# Fitting a nanobody to a DUF3297 protein

How does a binder grip a surface where greasy side chains lie among charged groups and exposed backbone? Covering the nonpolar parts displaces water, but any polar group buried along with them needs a new partner. That is the problem posed by this site on a DUF3297 family protein from Brevundimonas. All structures and binding effects here come from computation, with nothing measured in a laboratory.

Target sequence: MSDTPPDRLSVDPDSPFHDAEVLQRDVGVRFKGEDKTNVEEYCVSEGWVRLAVGKGVDRRGKALTVKLQGPVEPYFRNG

Starting nanobody: EVQLVESGGGLVQAGGSLRLSCAASGSISGVREMGWYRQAPGKQRVVVASISRGGGTTYSNSVKGRFTISRDNAKNTVYLQMNSLKPEDTAVYYCWLLEGMGTSYWGQGTQVTVSS

In silico complex, binder last:
Amino acid sequence: MSDTPPDRLSVDPDSPFHDAEVLQRDVGVRFKGEDKTNVEEYCVSEGWVRLAVGKGVDRRGKALTVKLQGPVEPYFRNG
Amino acid sequence: EVQLVESGGGLVQAGGSLRLSCAASGSISGVREMGWYRQAPGKQRVVVASISRGGGTTYSNSVKGRFTISRDNAKNTVYLQMNSLKPEDTAVYYCWLLEGMGTSYWGQGTQVTVSS
């Protein structure tokens, strides 16, 4: 069954973990039991998320992020 | 919060063309992904085309060579040029926009009807 998002997913189109078909199913990410917004990448098996810091980007146009360790539960927000 | 407004739908004869527009209420220059979906009566909503922040595009096999997605960051608008339309393309077409996981937006949809 493919009712859950993959173990690792990124919104960065240059990442090998980018998957447009999965992202278009409106993925939500729960971290330490709380829904997070603006999640740039997560990994369930390694237990982390990368969250965008504001709306800023680096010199390459990539989002500025922080990496937080903890339990990660991705899910499809619209079903 | 971003609002999306689709336009350009309507009734067209098979073989004809339509251009859909999706205007966003805010800047789309930093948006990670935008796309078009369609839902035919009694069927699941499926991807038609997407465009990433870097300009990379993807298309479903059923529309490759006939549909072209593009974006105009200055006008905060994404387009879907639909050529060589077939009755099978009849559906409600939805614009979709991703700012990041947990933050995405959908339009209300625009009807496209292709008669034989």

Residues are numbered sequentially along each chain, not by an antibody scheme. Every substitution is in the binder, and each mutant is built from and compared with the best design so far.

## 1. What does R32L do in CDR1?

R32 lies against target V11 and forms a salt bridge with target E40.

Result: Computed binding goes down, and the mutant has no reliable pose. Leucine probably leaves the E40 carboxylate without a polar partner.

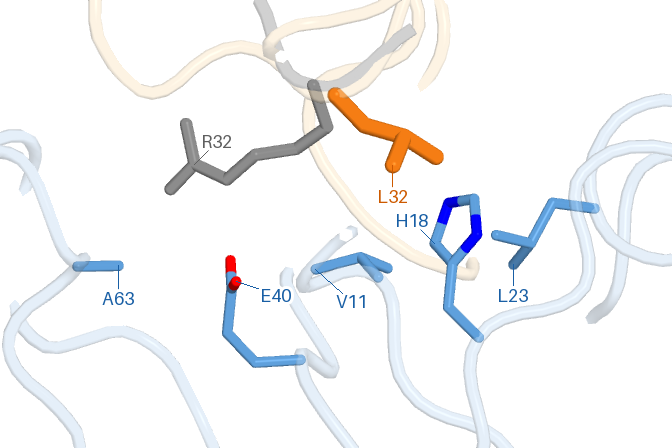
R32L near target V11 and E40, with the old side chain gray, the new one orange and target residues blue. The close-ups each come from a single predicted structure, whose polar contacts are dashed; the text counts only contacts that most of the models share.

## 2. How do S50D, R53E and L98I act together?

In CDR2, S50 hydrogen-bonds to target Q24, and R53 grazes target V57 and G61 through A63. In CDR3, L98 rests on target V11 and L23.

Result: The combination is predicted to impair binding. Its placement is uncertain, so the added negative charge cannot be separated from the altered branching at 98.

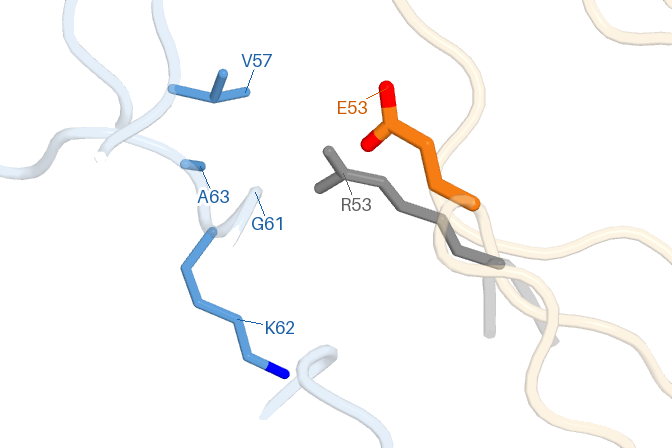
R53E beside target V57, G61, K62 and A63.

## 3. What follows from M101L in CDR3?

M101 nestles among target L9, V11, L23, V27, V29, V39, E41 and Y42, with backbone bonds to target N38 and V39.

Result: This is predicted to be harmful, and no dependable pose emerges. Leucine is similarly greasy, but the pocket may need methionine's flexible, unbranched shape.

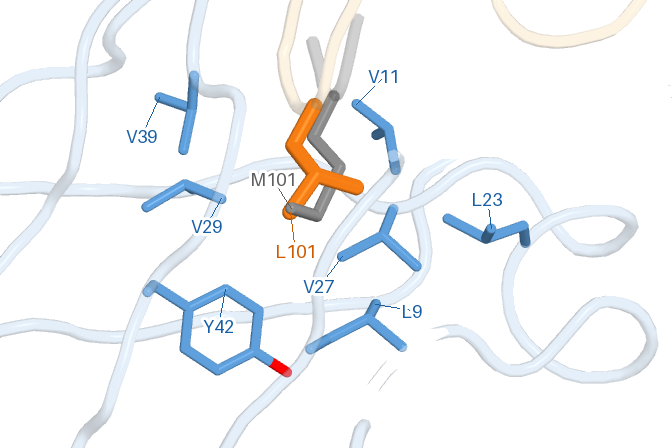
M101L among target L9, V11, V27, V39 and Y42.

## 4. What about G102D, next along CDR3?

G102 hydrogen-bonds through its backbone to target V27 and R77.

Result: G102D is predicted to stabilize the complex and is carried forward. Both bonds persist, and binder M101, T103 and S104 gain hydrogen bonds to target V27, R77 and D26, respectively, although M101 loses some other contacts. Aspartate may help by settling the loop into a different shape.

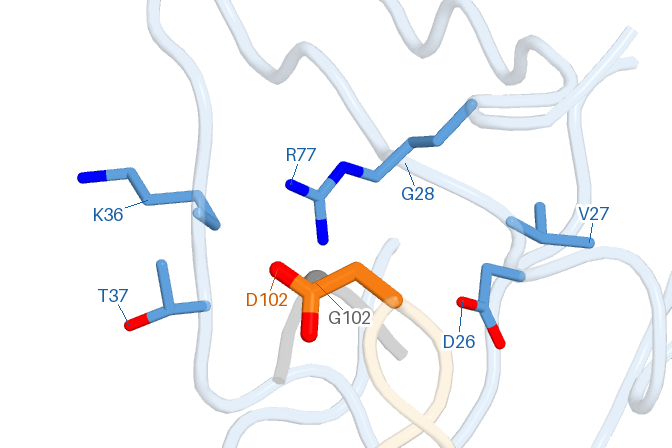
G102D near target D26, V27 and R77.

## 5. How does S104I affect CDR3?

S104 hydrogen-bonds to target D26 through both backbone and side chain.

Result: Computed binding drops sharply, with no trustworthy pose. In this arrangement, the serine hydroxyl probably supplies a bond that isoleucine cannot replace.

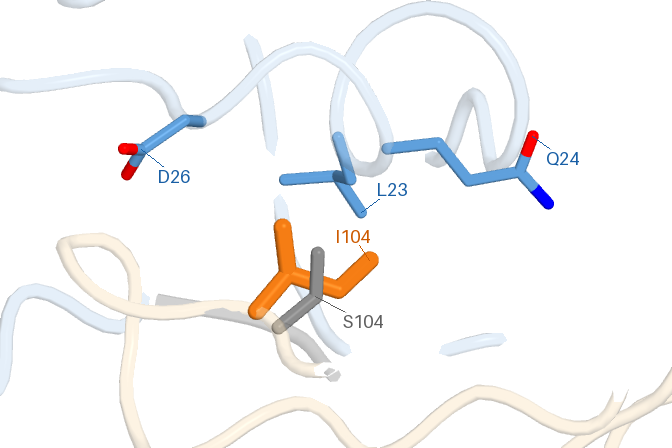
S104I beside target L23, Q24 and D26.

## 6. What comes of R32K, E33F and S52L?

R32 contacts target V11 and E40. Its CDR1 neighbor E33 hydrogen-bonds to target H18 and, like S52 in CDR2, touches target P13.

Result: The set is predicted to be harmless but no real gain, and is not kept. K32 retains the salt bridge, F33 covers target V11 through P13, and L52 meets target G61 and K62. The new packing may simply offset the contacts given up.

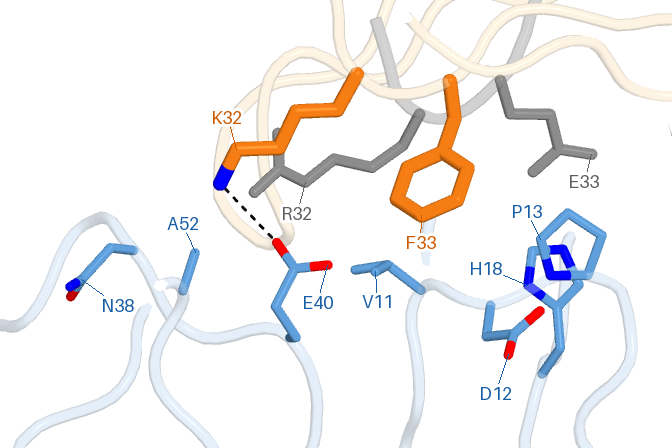
E33F and R32K near target V11, D12, P13 and E40.

## 7. How do R32Y, S52R and S104T fare?

R32 pairs with target E40, S52 touches target P13, and S104 bonds to target D26.

Result: The mutant comes out behind in the prediction. Extra bulk at 32 or 52 could be responsible, but without a credible pose the cause stays open.

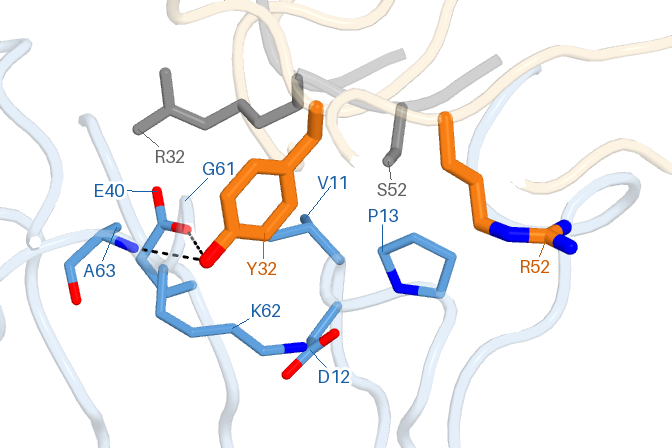
R32Y and S52R near target P13, E40 and K62.

## 8. What happens with R32N, E33Y and W96S?

R32 contacts target V11 and E40, E33 contacts target P13 and H18, and W96 in CDR3 leans on target Q24.

Result: Computed binding goes up greatly, and all three substitutions are carried forward. N32 hydrogen-bonds to E40, while Y33 covers target V11, D12, P13 and K62 and bonds to D12. S96 makes no lasting contact. Framework residues Y37, Q44 and R45 gain contacts with target H18, E21 and Q24, respectively. The nanobody appears to reseat itself, and this mutant alone cannot apportion the credit.

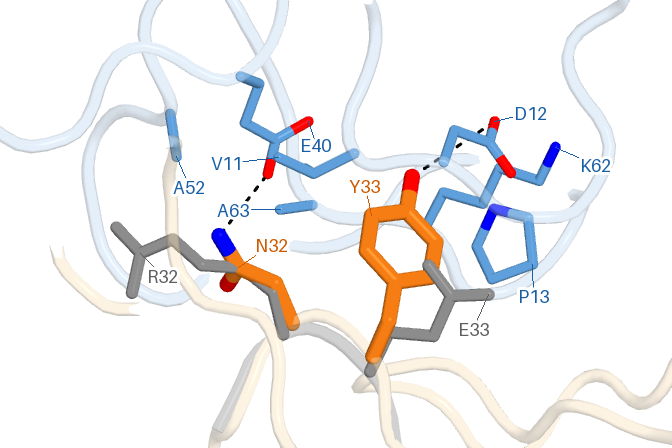
E33Y and R32N near target V11, P13 and E40, with the old binder laid onto the new pose.

## 9. What does M101W do in the pocket?

M101 now sits among target L9, S10, V11, V27, V29, V39 and Y42.

Result: Tryptophan is predicted to destabilize the complex severely. It reaches target L23 and E40 as well, but binder R45 and R53 lose contacts elsewhere. The large ring may fit only by displacing the rest of the nanobody.

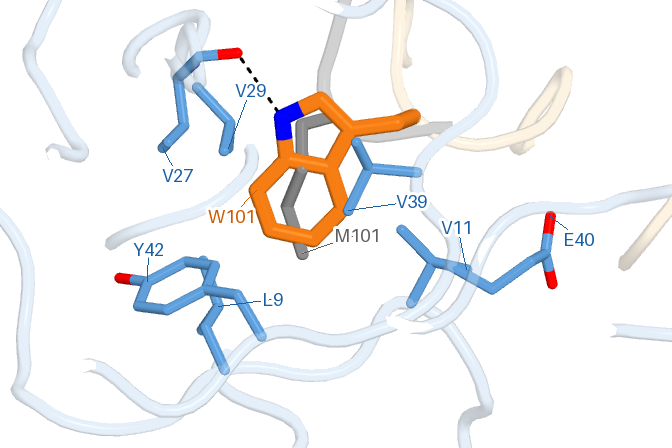
M101W among target L9, V11, V27, V39 and Y42.

## 10. What if Y33E restores the original residue?

Y33 covers target V11, D12, P13 and K62 and hydrogen-bonds to D12.

Result: The reversal comes out far behind in the prediction. Glutamate only brushes V11 and P13, and binder Y37 loses its bond to target H18. This isolates tyrosine as important in the current design, probably because its ring covers a patch that a carboxylate suits poorly.

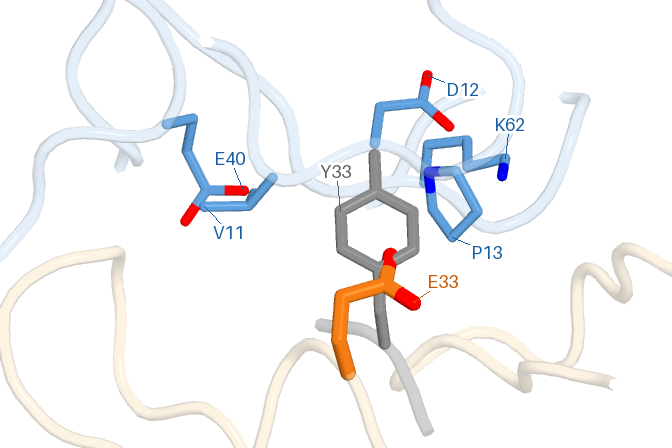
Y33E beside target V11, D12, P13 and K62.

## 11. What is the effect of R53A in CDR2?

R53 now lies along target V57 and A63 and hydrogen-bonds to the backbone of target G54, G56 and G61.

Result: Alanine is predicted to be very harmful. It scarcely reaches G61, and neighboring binder residues lose contacts too. Arginine's long arm and hydrogen-bond donors seem to fasten CDR2 to this target loop.

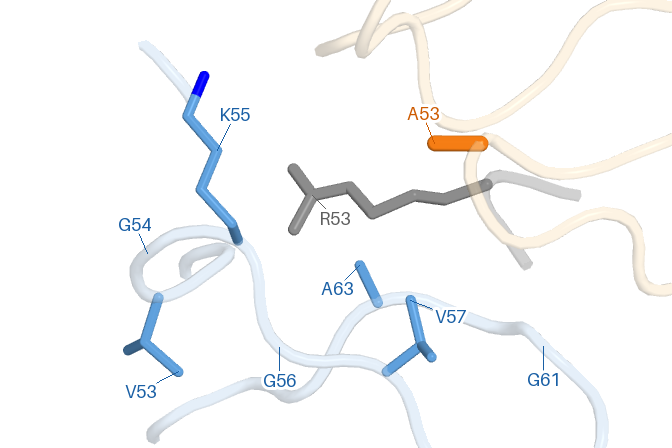
R53A beside target G54, G56, V57 and G61.

## 12. How does G100I change CDR3?

G100 makes only glancing contact with target V11 and V39.

Result: Computed binding falls steeply. I100 presses against target T37, N38 and V39, while binder R45 and R53 lose packing. Glycine may provide clearance or backbone freedom that matters more than direct contact.

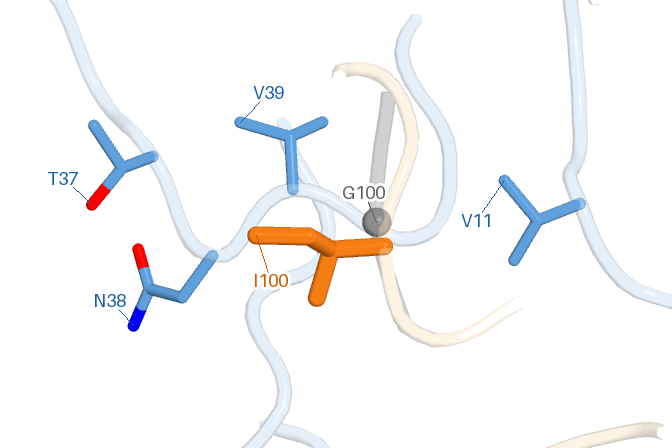
G100I near target T37, N38 and V39.

## 13. What does S52W do to CDR2?

S52 hydrogen-bonds to the backbone of target G61 and touches target K62.

Result: This substitution is predicted to impair binding. W52 lies against target R60 through K62, but the hydrogen bond disappears and binder M101 loses some packing. The added surface apparently does not repay those losses.

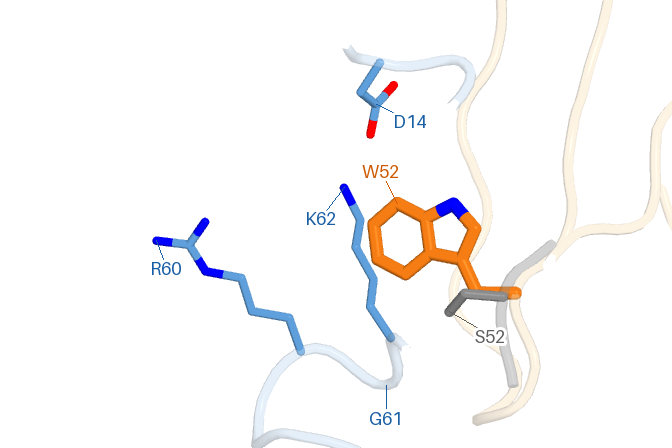
S52W beside target R60, G61 and K62.

## 14. How do Y33A, S50A and G100P combine?

Y33 covers the target's V11 to P13 stretch, S50 touches target P13, and G100 skims target V11 and V39.

Result: Computed binding goes down heavily, and the pose is unresolved. Removing the ring and stiffening CDR3 are both plausible causes, given the single substitutions at 33 and 100.

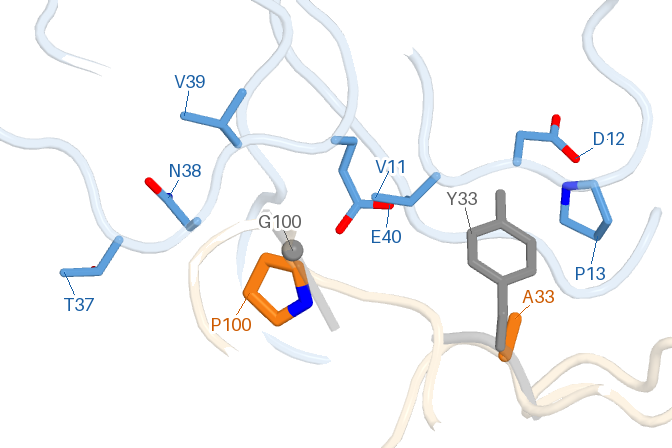
Y33A and G100P near target V11, P13 and V39.

## 15. What results from G55S, T58S and G100D?

In CDR2, G55 grazes target G61 and T58 rests on target D14. G100 sits lightly against target V11 and V39.

Result: The trio is predicted to destabilize the complex substantially. D100 bonds to the backbone of target N38, but neither serine holds a contact, and binder Y33, Y37 and Q44 lose interactions. Losing glycine at 100 or the methyl at 58 may contribute.

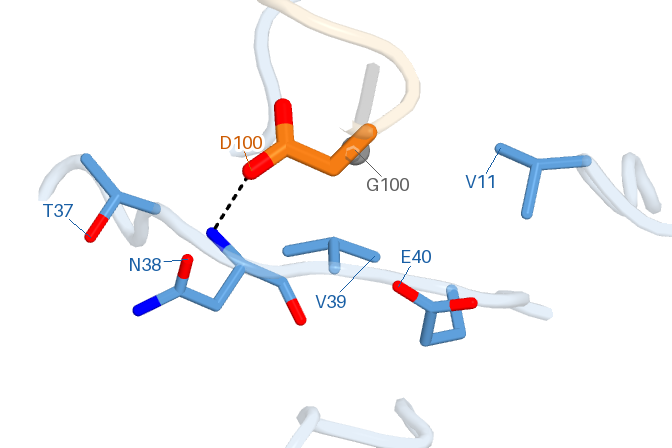
G100D near target T37, N38 and V39.

## 16. What does S104I do in the current design?

S104 now only brushes target L23, with no bond to target D26.

Result: This time isoleucine is predicted to be helpful, and it is carried forward. It packs against L23, though binder R45 loses a hydrogen bond to target Q24. Unlike in mutant 5, the serine has no bond to give up, which probably explains the opposite outcome.

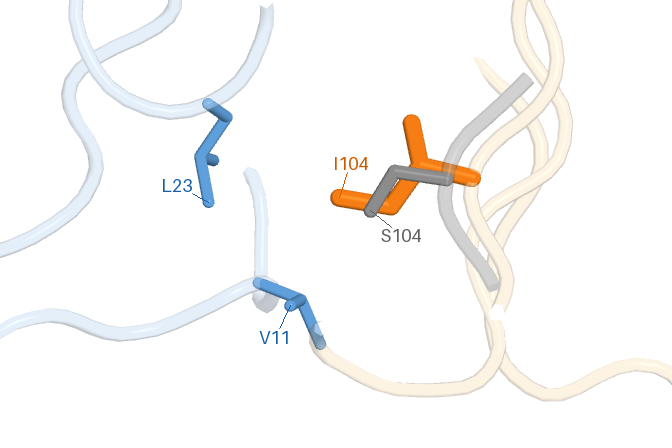
S104I near target V11 and L23.

## 17. Where do G54L, G100E and M101F lead?

Binder G54 in CDR2 shares a backbone bond with target G61. G100 skims target V11, N38 and V39, and M101 occupies the pocket around target L9, V27 and Y42.

Result: The mutant comes out behind in the prediction. L54 touches target V57 and G61 without the backbone bond, E100 meets N38, and F101 remains in the pocket. Binder S52 and R53 lose contacts, suggesting a loosened CDR2, but no single substitution can be blamed.

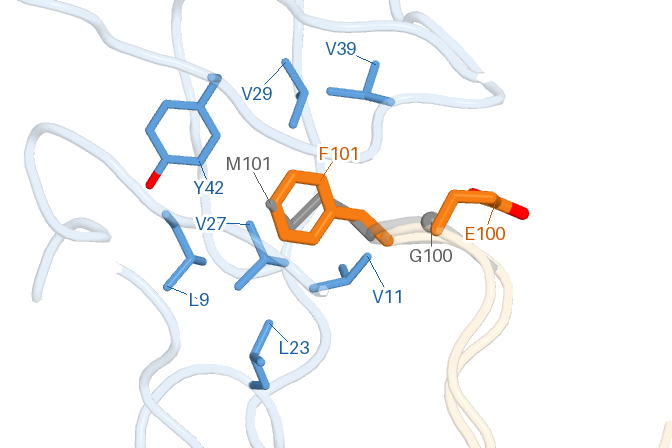
M101F and G100E near target L9, V11, V39 and Y42.

## 18. What about T58N in CDR2?

T58 rests against target D14.

Result: Asparagine is predicted to impair binding greatly. It trades that packing for a hydrogen bond to the backbone of target P13. Threonine's branched shape may matter, but the contacts do not explain so large an effect.

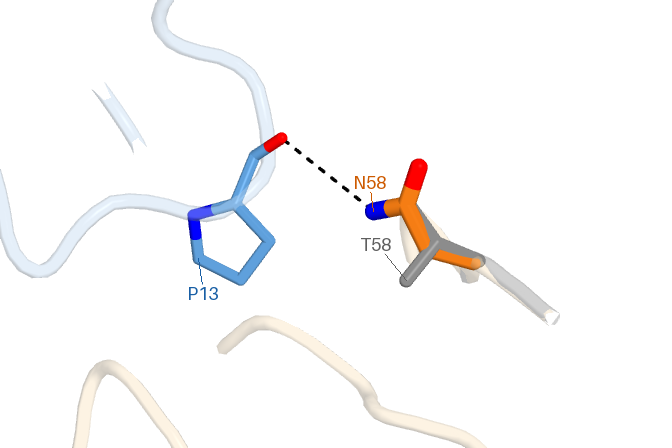
T58N near target P13, with the old binder laid onto the new pose.

## 19. How does L98F affect CDR3?

L98 sits against target V11.

Result: Computed binding goes down. F98 reaches target H18 too, but binder Y33 loses a hydrogen bond to target E40, and binder R53 loses its backbone bond to target G61. The ring may nudge the other loops out of place.

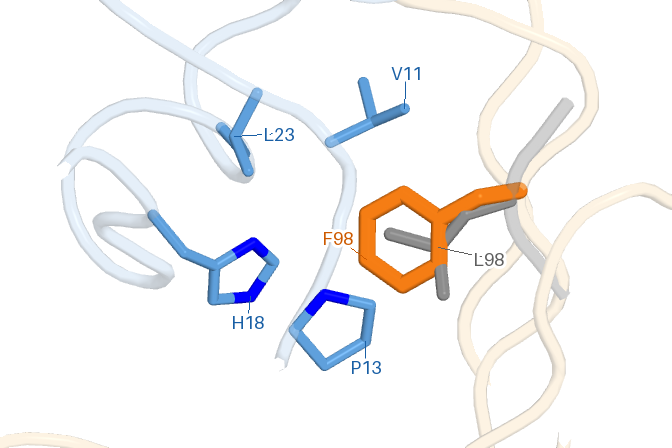
L98F among target V11, P13, H18 and L23.

## The final design

Mutant 16 is the best overall, carrying R32N, E33Y, W96S, G102D and S104I. Its predicted binding is far better than that of the start, and its interface is modelled with confidence.

Final sequence: EVQLVESGGGLVQAGGSLRLSCAASGSISGVNYMGWYRQAPGKQRVVVASISRGGGTTYSNSVKGRFTISRDNAKNTVYLQMNSLKPEDTAVYYCSLLEGMDTIYWGQGTQVTVSS

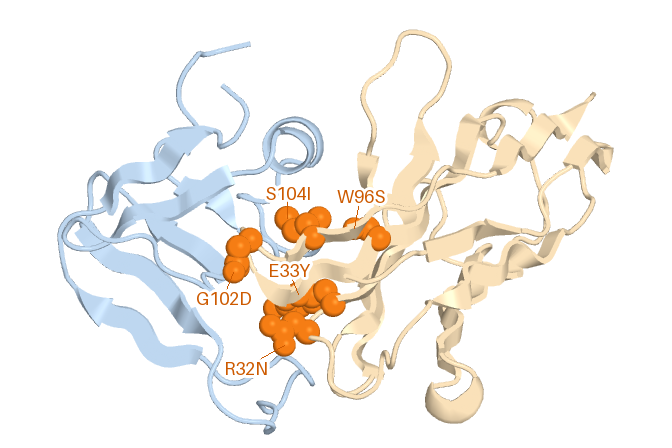
The whole final complex, with the target pale blue, the binder pale orange and side chains that differ from the start as orange spheres.

## What does this target want from a binder?

The predictions favor flexible methionine at binder position 101, in the pocket lined by target L9, V11, V27 and Y42. Around it, they favor glycine at 100, leucine at 98 and aspartate at 102, which finally contacts target T37 and N38. Isoleucine at 104 suits target L23, provided it does not replace a serine bonded to target D26.

In CDR1, they favor tyrosine at 33 over target V11 through P13 and, less certainly, a polar partner at 32 for target E40. In CDR2, they favor arginine at 53 and serine at 52 to bond with the backbone of the target's G54 to G61 loop, and threonine at 58 against target D14. Framework residues Y37, Q44, R45 and W106 complete the modelled interface along target H18 to Q24.

The predictions argue against large rings at 52, 98 and 101, leucine at 101, an added side chain at 100, glutamate at 33, alanine at 53 and asparagine at 58. On this surface, extra local contact often comes at the cost of contacts elsewhere.